Designing a minibinder against a MIF4G domain-containing protein from Rotaria

The binder covers a largely helical surface on its target, a MIF4G domain-containing protein from Rotaria. Small alanines lie there among leucine, isoleucine and aromatic side chains, forming a hydrophobic patch accompanied by polar residues such as glutamine and lysine.

The target sequence, which may be one domain of the protein: MVHARGILASAIIQAQEKSPNKTNVYAAFICIINPKFPQISQLICKRAISLYRESFMANERKKTFIMIKFLAHLINQRMLHEKIAFQILDVLLRNVSSNSVKLAIRFLNQCGQK

The starting binder, 78 residues long: KIKIKKKDLLPILELLAEFKIKAKKKKKDKDDKDYDEEKEKEKFLKEIEKLFYENNKDNDDYFSSEEAYKFVDKLLKL

The predicted pose of the binder on its target:
Amino acid sequence: MVHARGILASAIIQAQEKSPNKTNVYAAFICIINPKFPQISQLICKRAISLYRESFMANERKKTFIMIKFLAHLINQRMLHEKIAFQILDVLLRNVSSNSVKLAIRFLNQCGQK
Amino acid sequence: KIKIKKKDLLPILELLAEFKIKAKKKKKDKDDKDYDEEKEKEKFLKEIEKLFYENNKDNDDYFSSEEAYKFVDKLLKL
């Protein structure tokens, strides 16, 4: 049962990665199940943050956006605190480039969607 | 008012089948390595699809919170 939570968490994250246009649906599903299964929601949030950091440090621009899009929608569903959005922006804008500005603009556009 | 179509969750079911098959293969490291992954994947998918439609009988294609709880609860027991 405990490892089944990890398997489900991984499946949801990979489904979001393969279909980023449905990110809002996956974030909403996490929000719906959170009251009964908070350990699953917490695990997904922790793994999504880790994947964002890994992809950013590896300079994988496409994967970085996919993951910050997921984080934005988790913030919109209140599965993550708003301060995470400011932390992401701080990282993206610390060493300004045309690519980091584009990522920040795209991320902000996602944070405004409900 | 979060509306989730039941069909939008189908990719999750397919990935669950993949992960469950991988976990099962690791346990059979000592045994026959001619383990039929495709047959086991199809069997697992049929079980999940049955659970998915059995627990989602309202006719509006959308999950209620209670349907989502029952769905996840059953997935965790597979």

At the start, binder loop residues I2 and I4 lie against target A28 and I32. In the binder's first helix, D8 forms a salt bridge with target K22, while binder L9, I12, L15, L16 and F19 follow a strip running from target F29 and Y26 to A11 and I7. The binder's third helix contributes Y69, V72 and L76 around target I33, K36 and F37.

All structures here are computed, and the binding outcomes are predictions drawn from them, not measurements. Each mutant is made from the template, the best design so far, and compared with it. Edits always refer to binder residues.

1. L9E, L15E, Y69F and D73A together make the binder far less likely to bind, by the model. The mutant cannot be placed reliably on the target, so its contacts are unknown. In the template, L9 lies against target Y26 and F29, and binder L15 against target A11, Q14 and A15. Burying charged glutamates on these mostly nonpolar patches is a plausible cause, although the third-helix edits may contribute. The template stays.

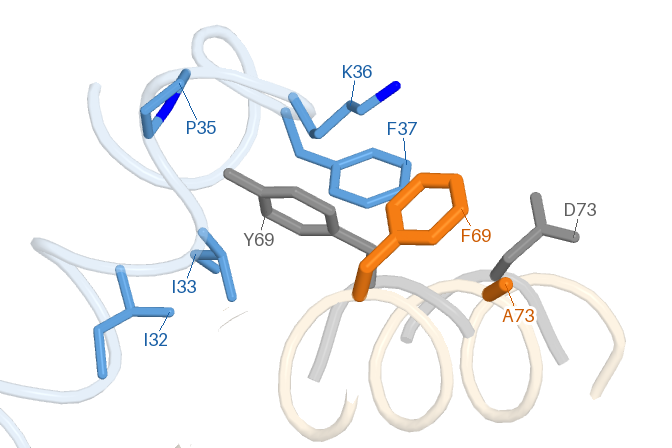
Y69F and D73A near target I32, I33, K36 and F37, with old side chains in gray, new ones in orange and target residues in blue. These views use one predicted model apiece and draw its polar contacts as dashes; only those that persist from model to model count as bonds in the text.

2. K20H is predicted to boost binding greatly. Histidine, like lysine before it, only grazes target I7 from the first helix, while binder L75 gains a contact with target L8. Removing a positive charge may let the helices settle differently, but the contacts do not explain so large a gain. This mutant becomes the template.

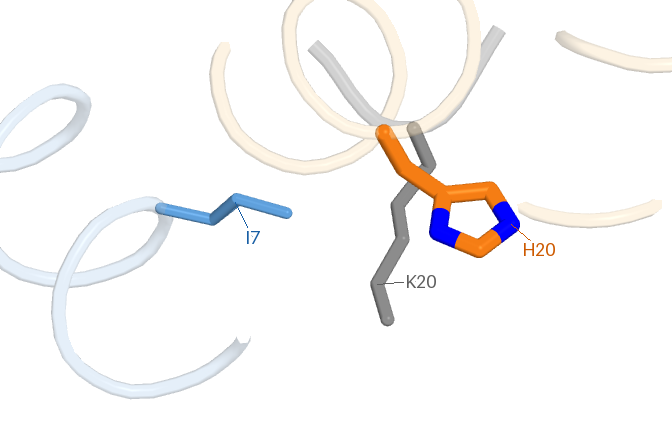
K20H beside target I7.

3. F19M, S65A, A68V and L76F sharply diminish predicted binding. Contacts actually spread at most edited sites: methionine adds target I7, valine meets target F29 and I32, and phenylalanine adds target L8. Elsewhere, however, binder F63, Y69 and V72 lose target F29, I33 and L8, respectively. Extra bulk on the third helix may displace neighboring side chains, though no single edit can be blamed. None is kept.

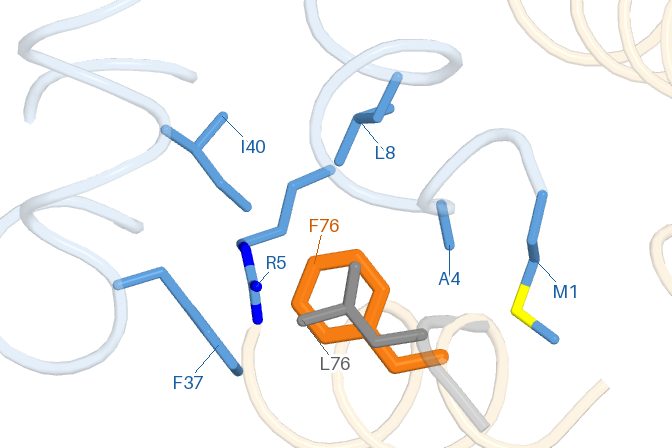
L76F among target A4, R5, L8, F37 and I40.

4. With L15I, L16K and F63H, the model finds binding much less likely. Isoleucine retains the partners of binder L15, but lysine at position 16 loses target L8 and A11, keeping only I7. Histidine at loop position 63 gives up target F29. A charge in place of a well-seated leucine and a more polar ring in the loop could both be costly. The template is unchanged.

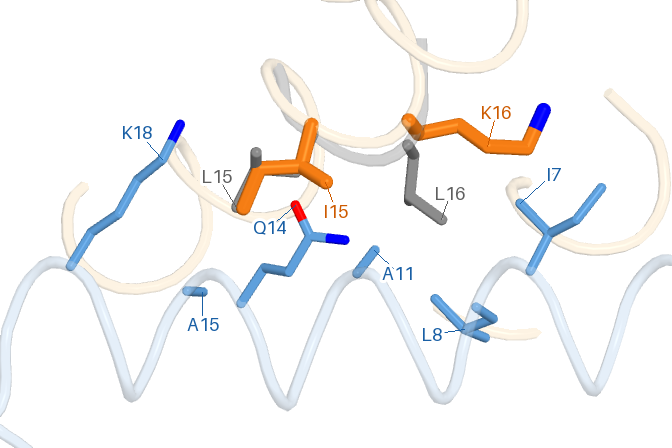
L15I and L16K with target I7, L8, A11, Q14 and A15.

5. L15F, L16I and F19N boost predicted binding. In the first helix, F15 keeps target A11, Q14 and A15 and extends to target K18, while binder I16 still covers target L8 and A11. Asparagine at position 19 trades the ring's contacts with target S10, A11 and Q14 for a hydrogen bond to that glutamine. A broad ring over small alanines and an amide facing another amide both seem well matched, but the gain belongs to the set. All three edits carry forward.

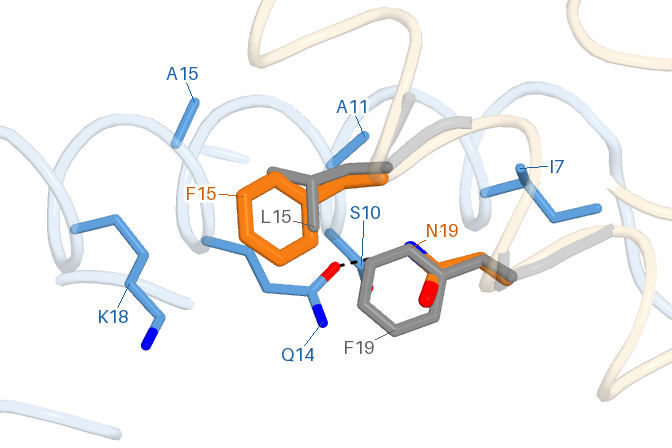
L15F and F19N with target S10, A11, Q14, A15 and K18.

6. The mutant carrying I2Y, L9Y, A23G and F63Y is less likely to bind, by the model. Binder I2 rests against target A28, C31 and I32, whereas tyrosine merely brushes the last. Tyrosine at position 9 keeps target F29 but exchanges target Y26 for V25, glycine loses target V2, and binder Y63 still meets target F29. Binder I4 also loses target F29 and I32, suggesting that the larger rings unsettle the binder's N-terminal segment. These edits are dropped.

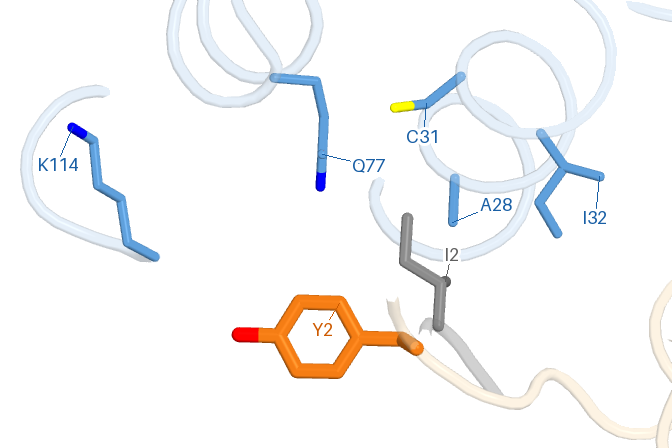
I2Y near target A28, C31 and I32.

7. K70D leaves predicted binding about the same. Neither side chain at this third-helix position makes a lasting contact with the target, which probably explains why reversing the charge is tolerated. Some contacts made by binder I2 and I12 disappear without an evident penalty. The template keeps K70.

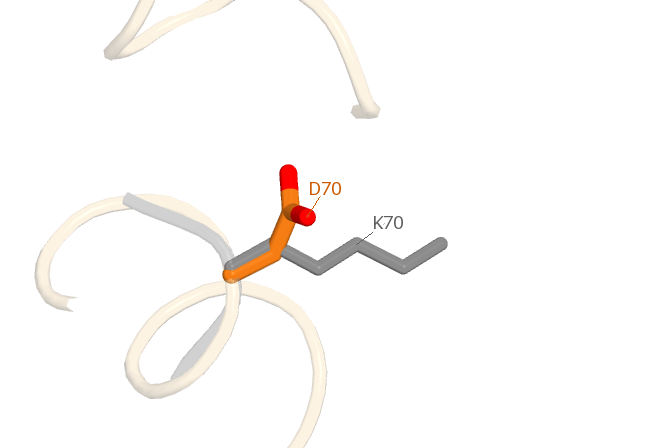
K70D, with no target residue close enough to be drawn.

8. I21A, Y69I, F71W and L75V make binding more likely, by the model. In the third helix, tryptophan reaches target F29, whereas binder F71 has no regular partner, and binder D73 gains target F37. Isoleucine at position 69 keeps only target K36, giving up target I33, F37 and a hydrogen bond to the backbone of target I32. Valine loses target L8, and position 21 remains off the interface. The new aromatic contact may outweigh the losses, but it is not tested alone. This mutant is the new template.

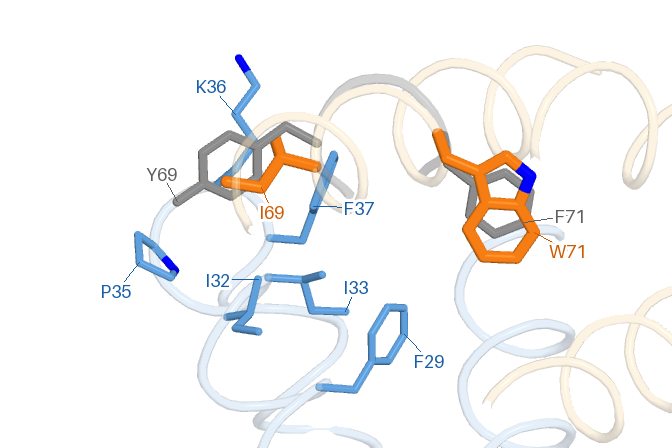
Y69I and F71W with target F29, I32, I33, K36 and F37.

9. D8N makes little difference to predicted binding. Asparagine still lies against target K22 and preserves the backbone hydrogen bond to target Y26, but being neutral, it cannot form the salt bridge. That charge pair therefore seems to add little, as is common where water competes for the charges. D8 stays in the template.

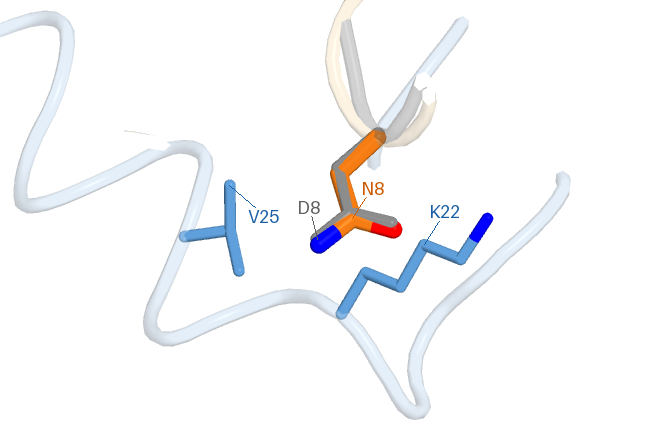
D8N beside target K22 and V25.

10. I12A, N19D, A68Q and I69Y are predicted to diminish binding severely. Binder I12 sits against target I12, Y26 and F29, while the short alanine hardly reaches the surface. Aspartate keeps the hydrogen bond to target Q14, glutamine adds target I32, and tyrosine restores the hydrogen bond to that residue's backbone. A hydrophobic gap at binder position 12 is the most visible explanation, though the new charge and the polar glutamine could also cost something. The edits are discarded.

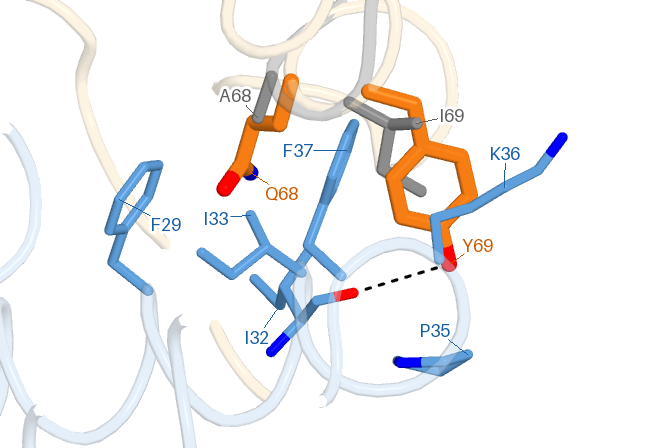
I69Y and A68Q with target F29, I32, I33 and K36.

11. Combining F15Q, S65I, I69V and V72I makes the binder less likely to bind, by the model. Glutamine meets the same target residues as phenylalanine, but offers them less nonpolar surface. Binder I65, V69 and I72 add target I32, F37 and F29, respectively, yet binder I4 loses target I32, binder N19 loses target I7, and binder W71 loses target F29. The missing ring, the rearranged packing or both may be responsible. The template stands.

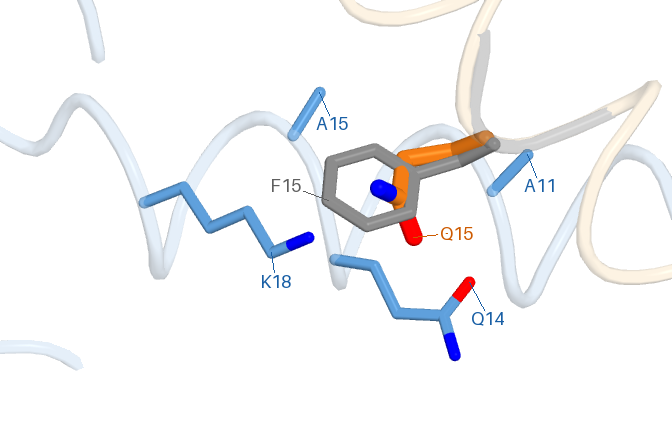
F15Q with target A11, Q14, A15 and K18.

12. After K41R, the modelled likelihood of binding is essentially unchanged. This second-helix position keeps its positive charge, and neither residue engages the target consistently, so there is little reason to expect a difference. The edit is not kept.

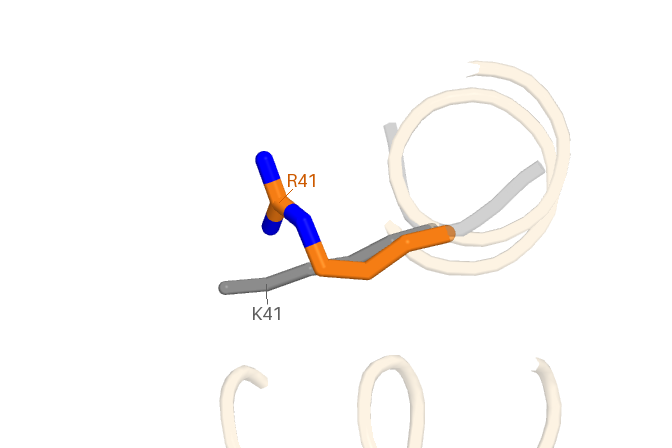
K41R, with no target residue near enough to appear.

13. P11F neither boosts nor diminishes predicted binding appreciably. The first-helix proline only skims target A15 and Y26, whereas phenylalanine lies against target A15, K18 and S19. Binder F63 and V72 also gain contacts, while binder D8 loses its backbone hydrogen bond to target Y26. These changes may offset one another, and added contact alone is no guarantee of improvement. The template retains P11.

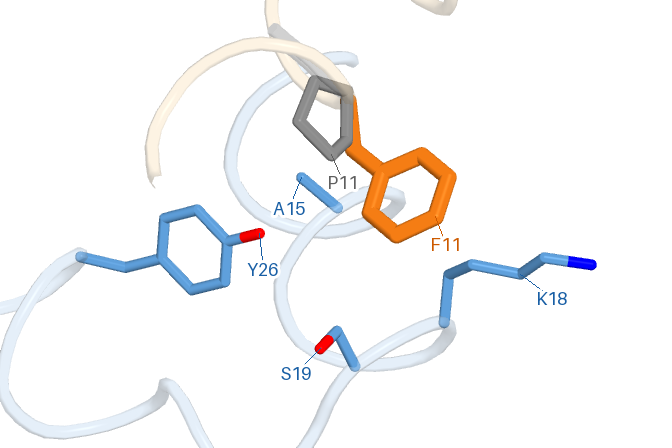
P11F near target A15, K18, S19 and Y26.

14. I12W, F15H, S65W and D73V leave the mutant far less likely to bind, by the model. No dependable bound arrangement emerges, so only the template's contacts offer clues. Tryptophan may be too large for the space binder I12 occupies among target I12, Y26 and F29. Histidine also makes position 15 more polar, and the other edits alter the surface facing target I32 and F37. None carries forward.

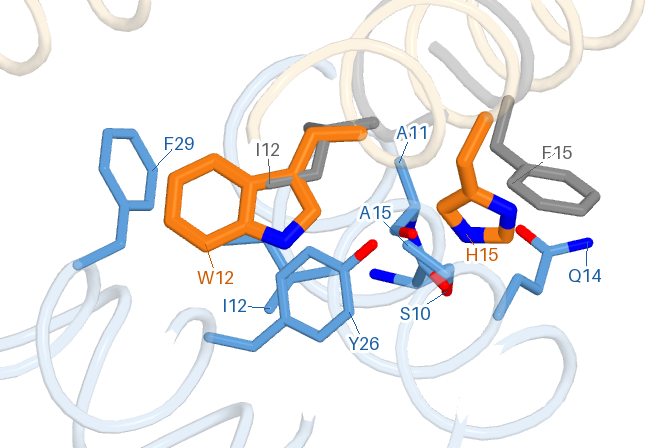
I12W and F15H, laid onto the template's pose, with target A11, I12, Q14, A15, Y26 and F29.

15. With K27E, predicted binding holds roughly level. The first-helix lysine makes only glancing contact with target H3, and glutamate has no persistent partner. The position appears too peripheral for its charge to matter much. The template keeps K27.

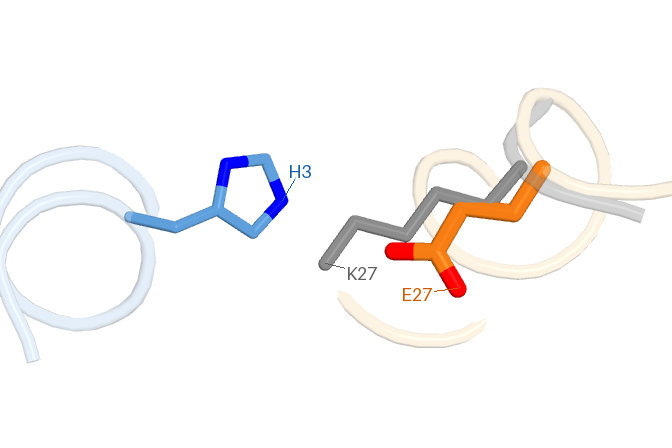
K27E near target H3.

16. L9W is predicted to diminish binding. Tryptophan meets target F29 just as leucine does, but binder W71 loses that same ring. Next to the edit, binder D8 loses its close fit against target K22 and its backbone hydrogen bond to target Y26. This isolated edit suggests that a large ring at position 9 crowds other contacts, which also fits the earlier mutant containing L9Y. Leucine stays.

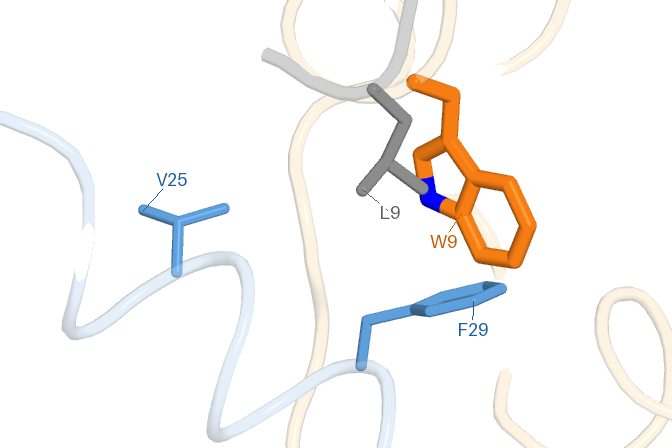
L9W beside target V25 and F29.

The best design overall is mutant 8, which carries L15F, L16I, F19N, K20H, I21A, Y69I, F71W and L75V. By the model, it is far more likely to bind than the starting binder, and its interface is predicted with confidence.

Its sequence: KIKIKKKDLLPILEFIAENHAKAKKKKKDKDDKDYDEEKEKEKFLKEIEKLFYENNKDNDDYFSSEEAIKWVDKVLKL

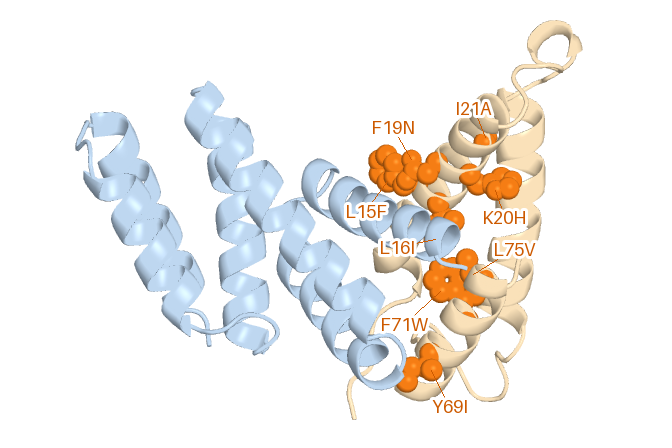
The whole final complex, with the target in pale blue, the binder in pale orange and side chains that differ from the start as orange spheres.

For this target, the predictions favor a continuous hydrophobic face with side chains sized to fit. On the binder's first helix, that means medium aliphatic residues at positions 9, 12 and 16, which together cover target F29, Y26, I12, A11 and L8. The favored combination also places phenylalanine at binder position 15, over target A11 and A15, and asparagine at position 19, hydrogen-bonded to target Q14. Histidine at position 20 is the only edit shown to improve predicted binding by itself, although its reason remains unclear.

Around that helix, the favored binder keeps isoleucines at positions 2 and 4 against target I32. Its third helix sets a small A68 and a broad W71 against target F29, I69 against target K36, and aliphatic V72 and L76 around target F37. Charge at binder positions 8, 27 and 70 appears to matter little, and position 41 accepts either lysine or arginine.

The predictions argue against a large ring at binder position 9. Less directly, because these edits come in groups, they also disfavor charges at positions 9, 15 and 16, a polar replacement for F15, a much smaller or larger residue at position 12, and extra bulk at positions 2, 65, 68, 72 and 76.